# Nanobody mutations against alpha-hemoglobin-stabilizing protein

The target is alpha-hemoglobin-stabilizing protein from Laurasiatheria.

Target sequence: MALIQTNKDLISKGIKEFNILLNQQVFSDPAISEEAMVTVVNDWVSFYINYYKKQLSGEQDEQDKALQEFRQELNTLSASFLDKYRNFLKSS

Starting nanobody, numbered sequentially: QLQLVESGGGLVQAGGSLRLSCTASGSIGVAGWFRQGPGKEREFVAVIFWSVGVAYYVDSVKGRFTISRDNAKNTLYLQMNSLKSEDTAVYYCAAVDRYNSDSLYWGKGTRVTVSS

The two are predicted to dock like this:
Amino acid sequence: MALIQTNKDLISKGIKEFNILLNQQVFSDPAISEEAMVTVVNDWVSFYINYYKKQLSGEQDEQDKALQEFRQELNTLSASFLDKYRNFLKSS
Amino acid sequence: QLQLVESGGGLVQAGGSLRLSCTASGSIGVAGWFRQGPGKEREFVAVIFWSVGVAYYVDSVKGRFTISRDNAKNTLYLQMNSLKSEDTAVYYCAAVDRYNSDSLYWGKGTRVTVSS
Repeated sequence: MALIQTNKDLISKGIKEFNILLNQQVFSDPAISEEAMVTVVNDWVSFYINYYKKQLSGEQDEQDKALQEFRQELNTLSASFLDKYRNFLKSS
Repeated sequence: QLQLVESGGGLVQAGGSLRLSCTASGSIGVAGWFRQGPGKEREFVAVIFWSVGVAYYVDSVKGRFTISRDNAKNTLYLQMNSLKSEDTAVYYCAAVDRYNSDSLYWGKGTRVTVSS
């Protein structure tokens, strides 16, 4: 089995899982500031990066490419979530 | 180096409850629980964000498991209620250091066996 496909499967699982869990946040507690939520999301990204980084395999270049893609996708999802949270705070 | 010492595993009957603990030697940013059942890959169970107390759970444990922390004791907990045979696993505490997020640290694991 190709190592590139295995890394691809791992990060795809991680991206999906990250997005599902991120969307579990119920916007009902306006006591959490936008700044605090930015910290939460950044810590969440760091958690997923470090968790999946140790599971990548194959050549270092291929691992680096997979990790770069993973980080980029998590950052995109994070930005979308934070935009939604900002709108929630405005309507509260 | 963030060190994690966990306890609370054991044998429990289906429908029973168990509380796992994990004490950390340093500052925590994010901490959580993972588990590995017989013949299965390690899977996410629950995570808590230390500064704000926001928590997330895998769907299969929602409503049954509660993750929490005691800031004064620097300790992470997993309260497991309404236990099922499929909850049988080795449970691992994991955490990212609040001030150095380059590494994810792991406990040695604690075994939970749910008997029918």

All structures here are computed, so every effect on binding is a prediction rather than a measurement.

## F to I at position 49

What happens when isoleucine replaces the binder's aromatic F49?

The design is less likely to bind, by the model. Neither it nor the starting baseline is placed reliably on the target, so contacts cannot explain why.

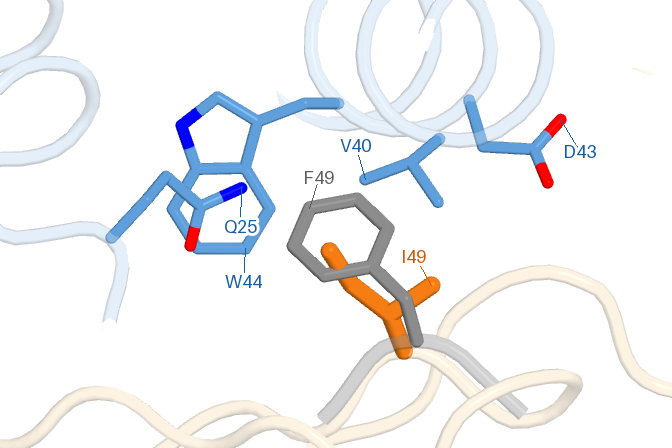
F to I at position 49, with the old side chain gray, the new one orange, and target Q25, V40, D43 and W44 blue. The close-ups each come from a single predicted structure, whose polar contacts are dashed; a bond that most other predictions lack is treated as absent in the text.

## F to R at position 49

Does positively charged arginine suit this position?

It is predicted to destabilize the complex. The binding arrangement stays uncertain, and the baseline keeps F49.

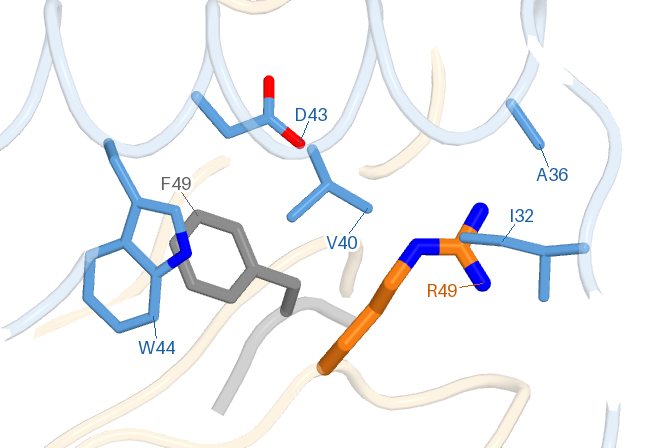
F to R at position 49, with target V40, D43 and W44.

## V to M at position 52

How does long, flexible methionine compare with the binder's V52?

By the model, binding becomes less likely. Neither version has a dependable interface to interpret.

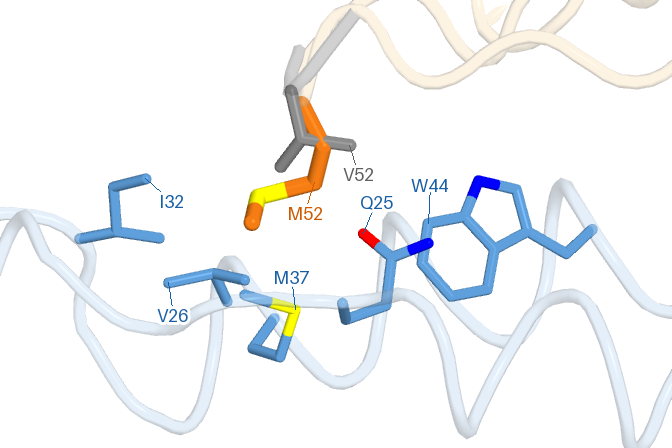
V to M at position 52, with the old binder overlaid on the new pose and target I32, M37 and W44.

## V to T at position 30

What if the binder's V30 trades a methyl group for a hydroxyl?

Threonine is predicted to destabilize the complex. It adds polarity at similar size, but its contacts, like valine's, are unresolved.

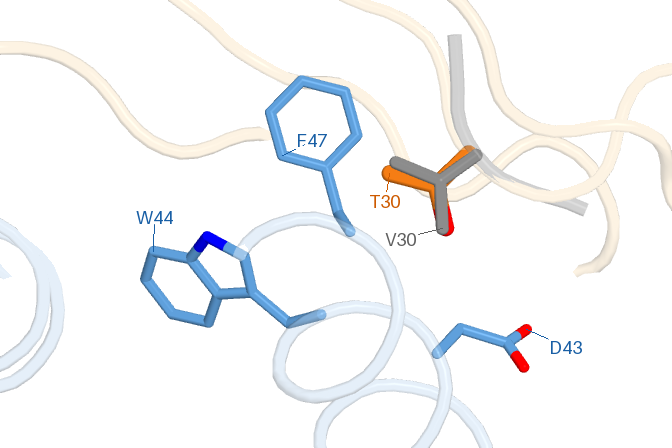
V to T at position 30, with target D43, W44 and F47.

## F to Y at position 49

Is a hydroxyl useful on the binder's F49 ring?

The tyrosine design is less likely to bind, by the model. Its placement is too uncertain to show what the hydroxyl meets.

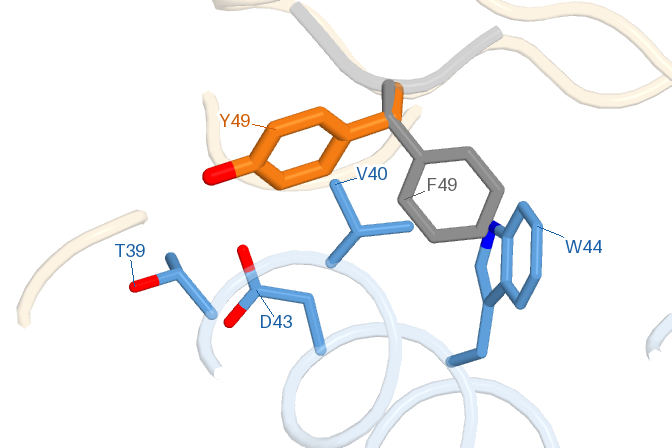
F to Y at position 49, with target V40, D43 and W44.

## F to W at position 49

What does a larger aromatic surface do here?

The prediction is a less stable complex. Tryptophan yields no trustworthy contacts, and the starting sequence remains the baseline.

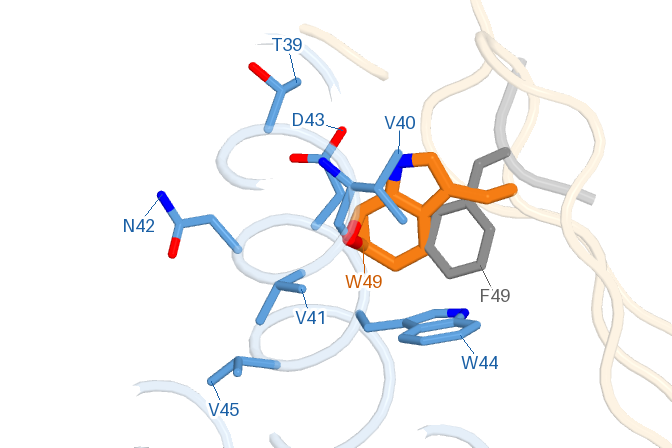
F to W at position 49, with target V40, D43 and W44.

## G to K at position 29

What follows when the binder's G29 gains a long, positive side chain?

Lysine is predicted to stabilize the complex, and this design becomes the baseline. The previously uncertain binder now takes a defined position, with K29 lying against D43 on a target helix and forming a salt bridge with it. That charge pair, impossible for glycine, probably helps anchor the interface.

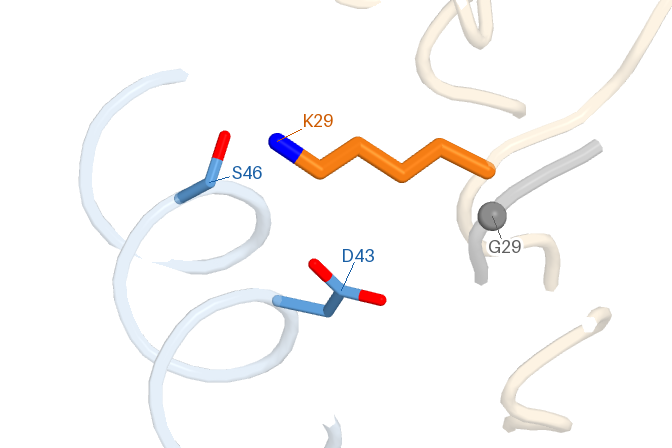
G to K at position 29, with target D43 and S46.

## D to T at position 102

Does the binder need the negative charge of D102?

Predicted stability is about the same with threonine, so the baseline stands. Both residues make a backbone hydrogen bond to target K53, which suggests that the charge matters little.

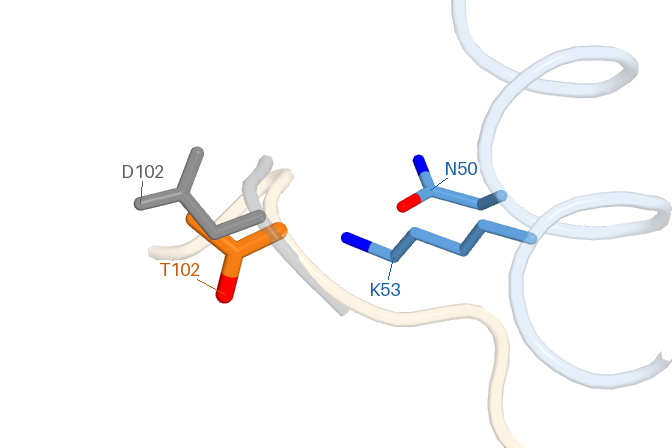
D to T at position 102, with target N50 and K53.

## F to L at position 49

Can leucine stand in for the binder's F49?

By the model, this design is far less likely to bind. F49 rests against target V40, D43 and W44, whereas the leucine version has no reliable placement. A branched hydrocarbon may fit that surface less well than a flat ring.

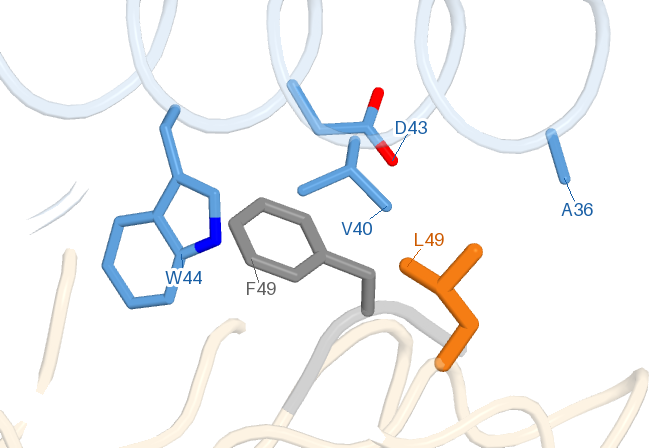
F to L at position 49, with target V40, D43 and W44.

## V to L at position 30

What does one more carbon do at the binder's V30?

The mutation is predicted to destabilize the complex. Valine touches target F47, and leucine reaches D43 as well. However, binder V52 loses contact with target V40, and binder S103 loses its backbone hydrogen bond to target N50. The added bulk may shift the binder, gaining locally at a cost elsewhere.

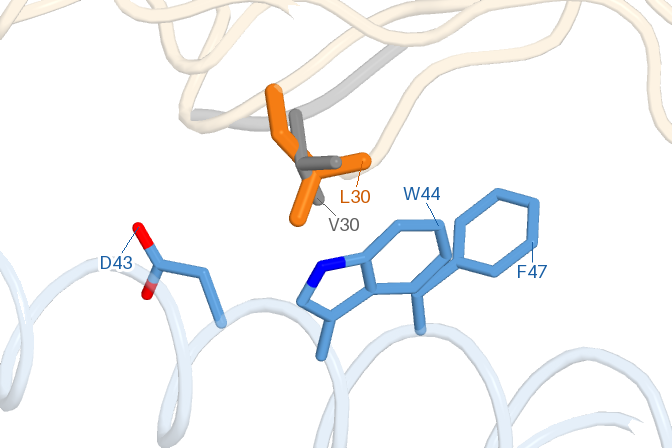
V to L at position 30, with target D43, W44 and F47.

## V to Y at position 30

Would an aromatic ring here pair with target F47?

Tyrosine is predicted to destabilize the complex greatly. Valine's contact with F47 gives way to an uncertain arrangement. Together with threonine and leucine, this suggests that the position needs something both compact and nonpolar.

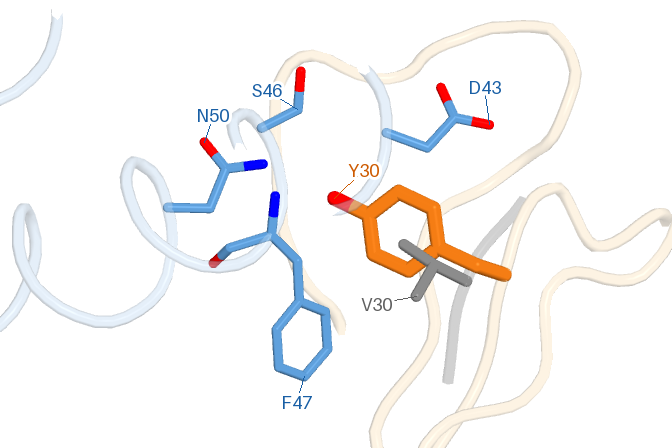
V to Y at position 30, with target D43, S46, F47 and N50.

## D to L at position 102

How does a hydrophobic residue fare in place of the binder's D102?

The model makes this design less likely to bind. Leucine only grazes target N50 and K53. The backbone hydrogen bond to K53 disappears, as does the one from binder S103 to target N50. Since threonine is tolerated, a small polar residue may better preserve this loop's shape.

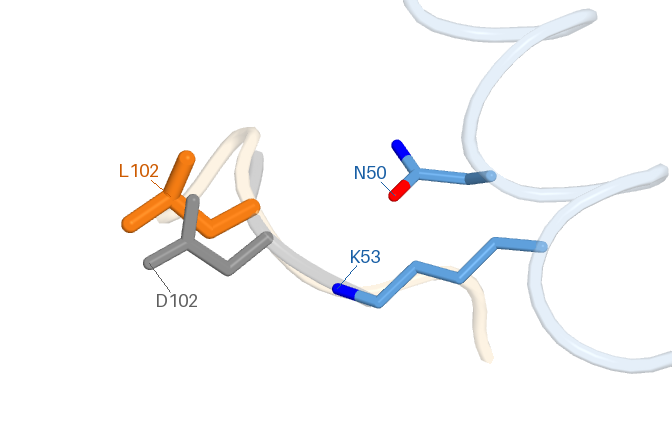
D to L at position 102, with target N50 and K53.

## S to D at position 101

What comes of adding a negative charge at the binder's S101?

Binding is more likely, by the model, and D101 joins K29 in the baseline. Serine and aspartate both make a backbone hydrogen bond to target N50, so the contacts leave the gain unexplained.

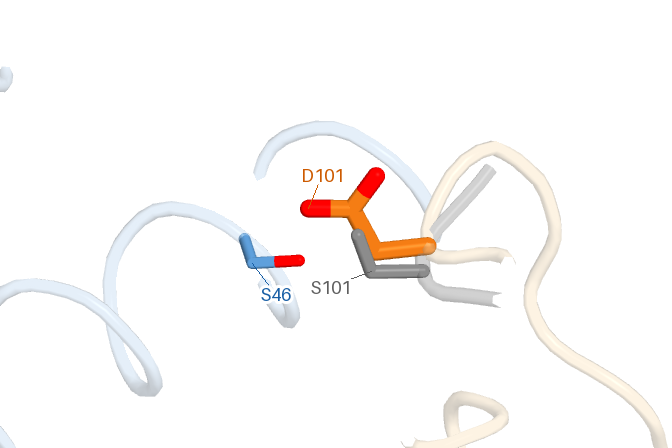
S to D at position 101, with target S46.

## F to S at position 49

What if small, polar serine replaces the binder's F49?

This mutation is predicted to stabilize the complex greatly, and it enters the baseline. Serine gives up the ring's contact with target W44, still touches V40 and D43, and adds a hydrogen bond to D43. Elsewhere, binder K29 now meets target S46 and binder F44 meets target F47, while binder V54 leaves target I32.

A hydroxyl on a short side chain plausibly satisfies D43 while letting the surfaces settle together. The other residues tried here, including tyrosine, lack that combination.

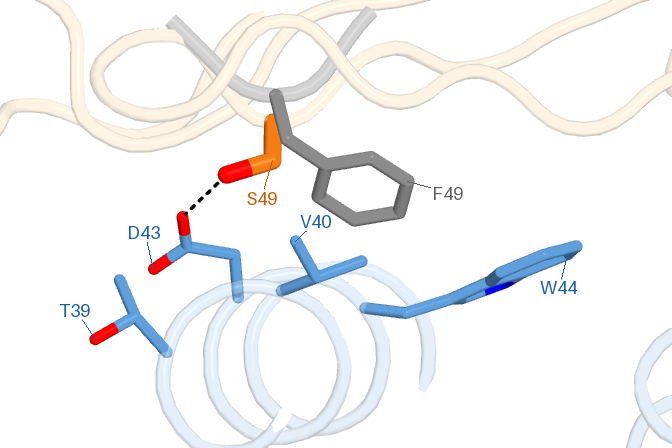
F to S at position 49, with target V40, D43 and W44.

## S to G at position 103

Does the side chain of the binder's S103 matter?

Glycine leaves the design about as likely to bind, by the model, and the baseline keeps serine. The backbone hydrogen bond to target N50 survives. Binder D101 exchanges its backbone bond to N50 for hydrogen bonds to target S46 and N50, while binder D102 loses its bond to target K53. These shifts may roughly cancel.

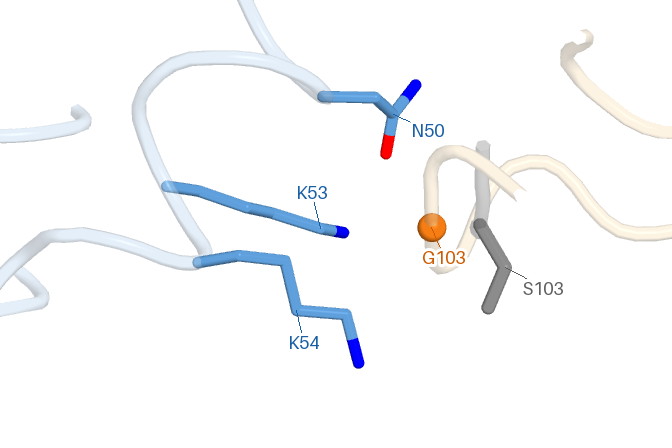
S to G at position 103, with target N50, K53 and K54.

## V to R at position 96

How does the interface respond to arginine at the binder's V96?

A large destabilization is predicted. Valine sits against target F47, but with arginine the binder has no dependable placement. A long, charged group is probably a poor match for this nonpolar contact.

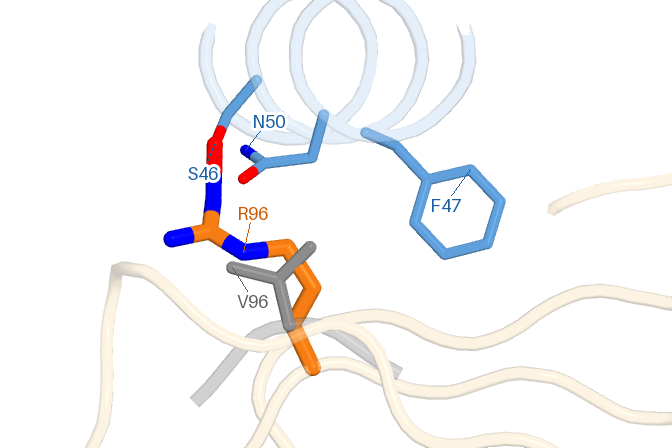
V to R at position 96, with target S46, F47 and N50.

## V to K at position 52

Is lysine a match for the surface beside the binder's V52?

The design is less likely to bind, by the model. Both residues touch target A36, T39 and V40, so the contacts alone give no reason. With methionine also disfavored in the starting sequence, this mostly nonpolar patch may prefer a short, branched partner.

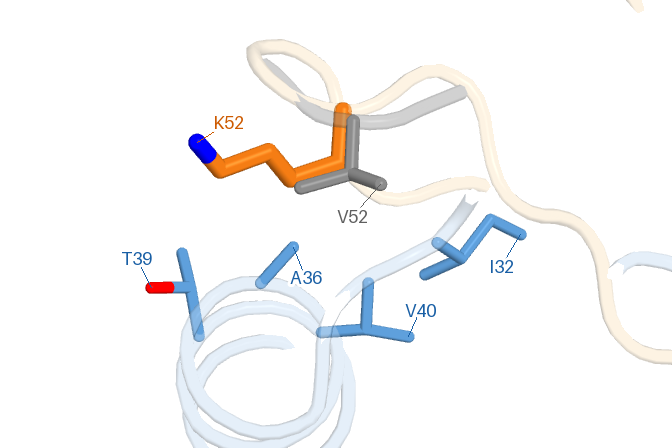
V to K at position 52, with target A36, T39 and V40.

## K to F at position 29

What happens when an aromatic ring replaces the binder's K29?

Phenylalanine is predicted to destabilize the complex severely. It still touches target D43 and S46, but the salt bridge is gone. Binder F44 loses target F47, binder D101 loses its backbone bond to target N50, and binder D102 switches its backbone bond from target K53 to N50. Filling the space appears to be no substitute for pairing the charge.

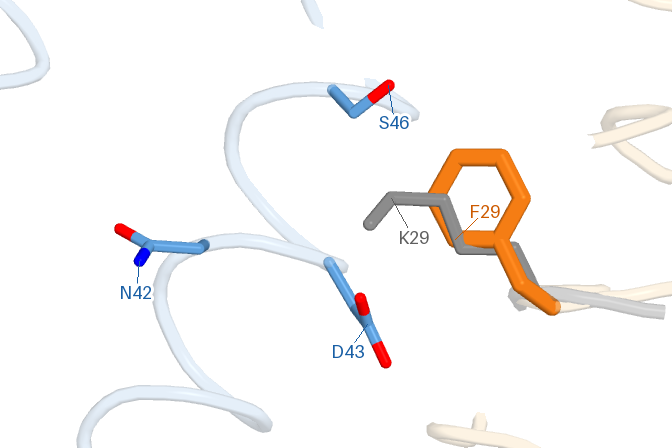
K to F at position 29, with target N42, D43 and S46.

## G to K at position 29, F to S at position 49 and S to D at position 101

Which design comes out best overall?

The one carrying these three mutations is far more likely to bind than the start, by the model, and its interface is confidently predicted.

Final sequence: QLQLVESGGGLVQAGGSLRLSCTASGSIKVAGWFRQGPGKEREFVAVISWSVGVAYYVDSVKGRFTISRDNAKNTLYLQMNSLKSEDTAVYYCAAVDRYNDDSLYWGKGTRVTVSS

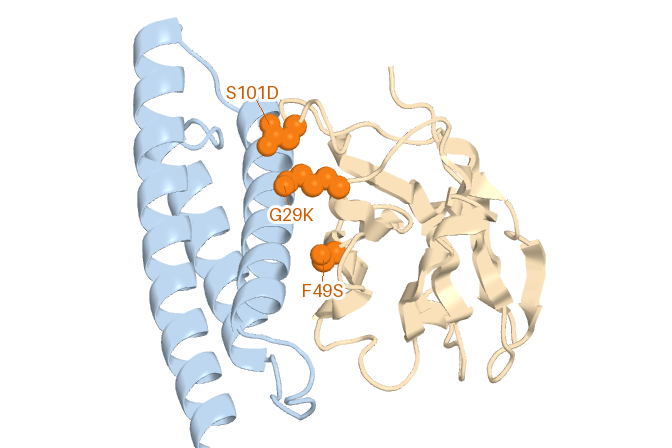
The whole final complex, with the target pale blue, the binder pale orange and the mutated side chains as orange spheres.

What does this target want from a binder?

The predictions favor polar partners for target D43: a positive side chain at binder position 29 and a small hydrogen-bond donor at 49. Around target F47 they favor nonpolar packing, supplied by binder V30, F34, F44, V47, A94, V96 and L104. Binder F34, L104 and W106 cover target Y51, and compact V52 fits against target A36, T39 and V40.

Binder positions 101 to 103 hold target N50 and K53 through backbone hydrogen bonds. Aspartate is favored at 101, aspartate or threonine at 102, and serine or glycine at 103. Binder E41 adds a salt bridge to target K13, though no mutation tests it.

The predictions argue against losing the charge at 29, adding bulk or polarity at 30, placing large side chains at 49, lengthening 52, and putting arginine at 96 or leucine at 102.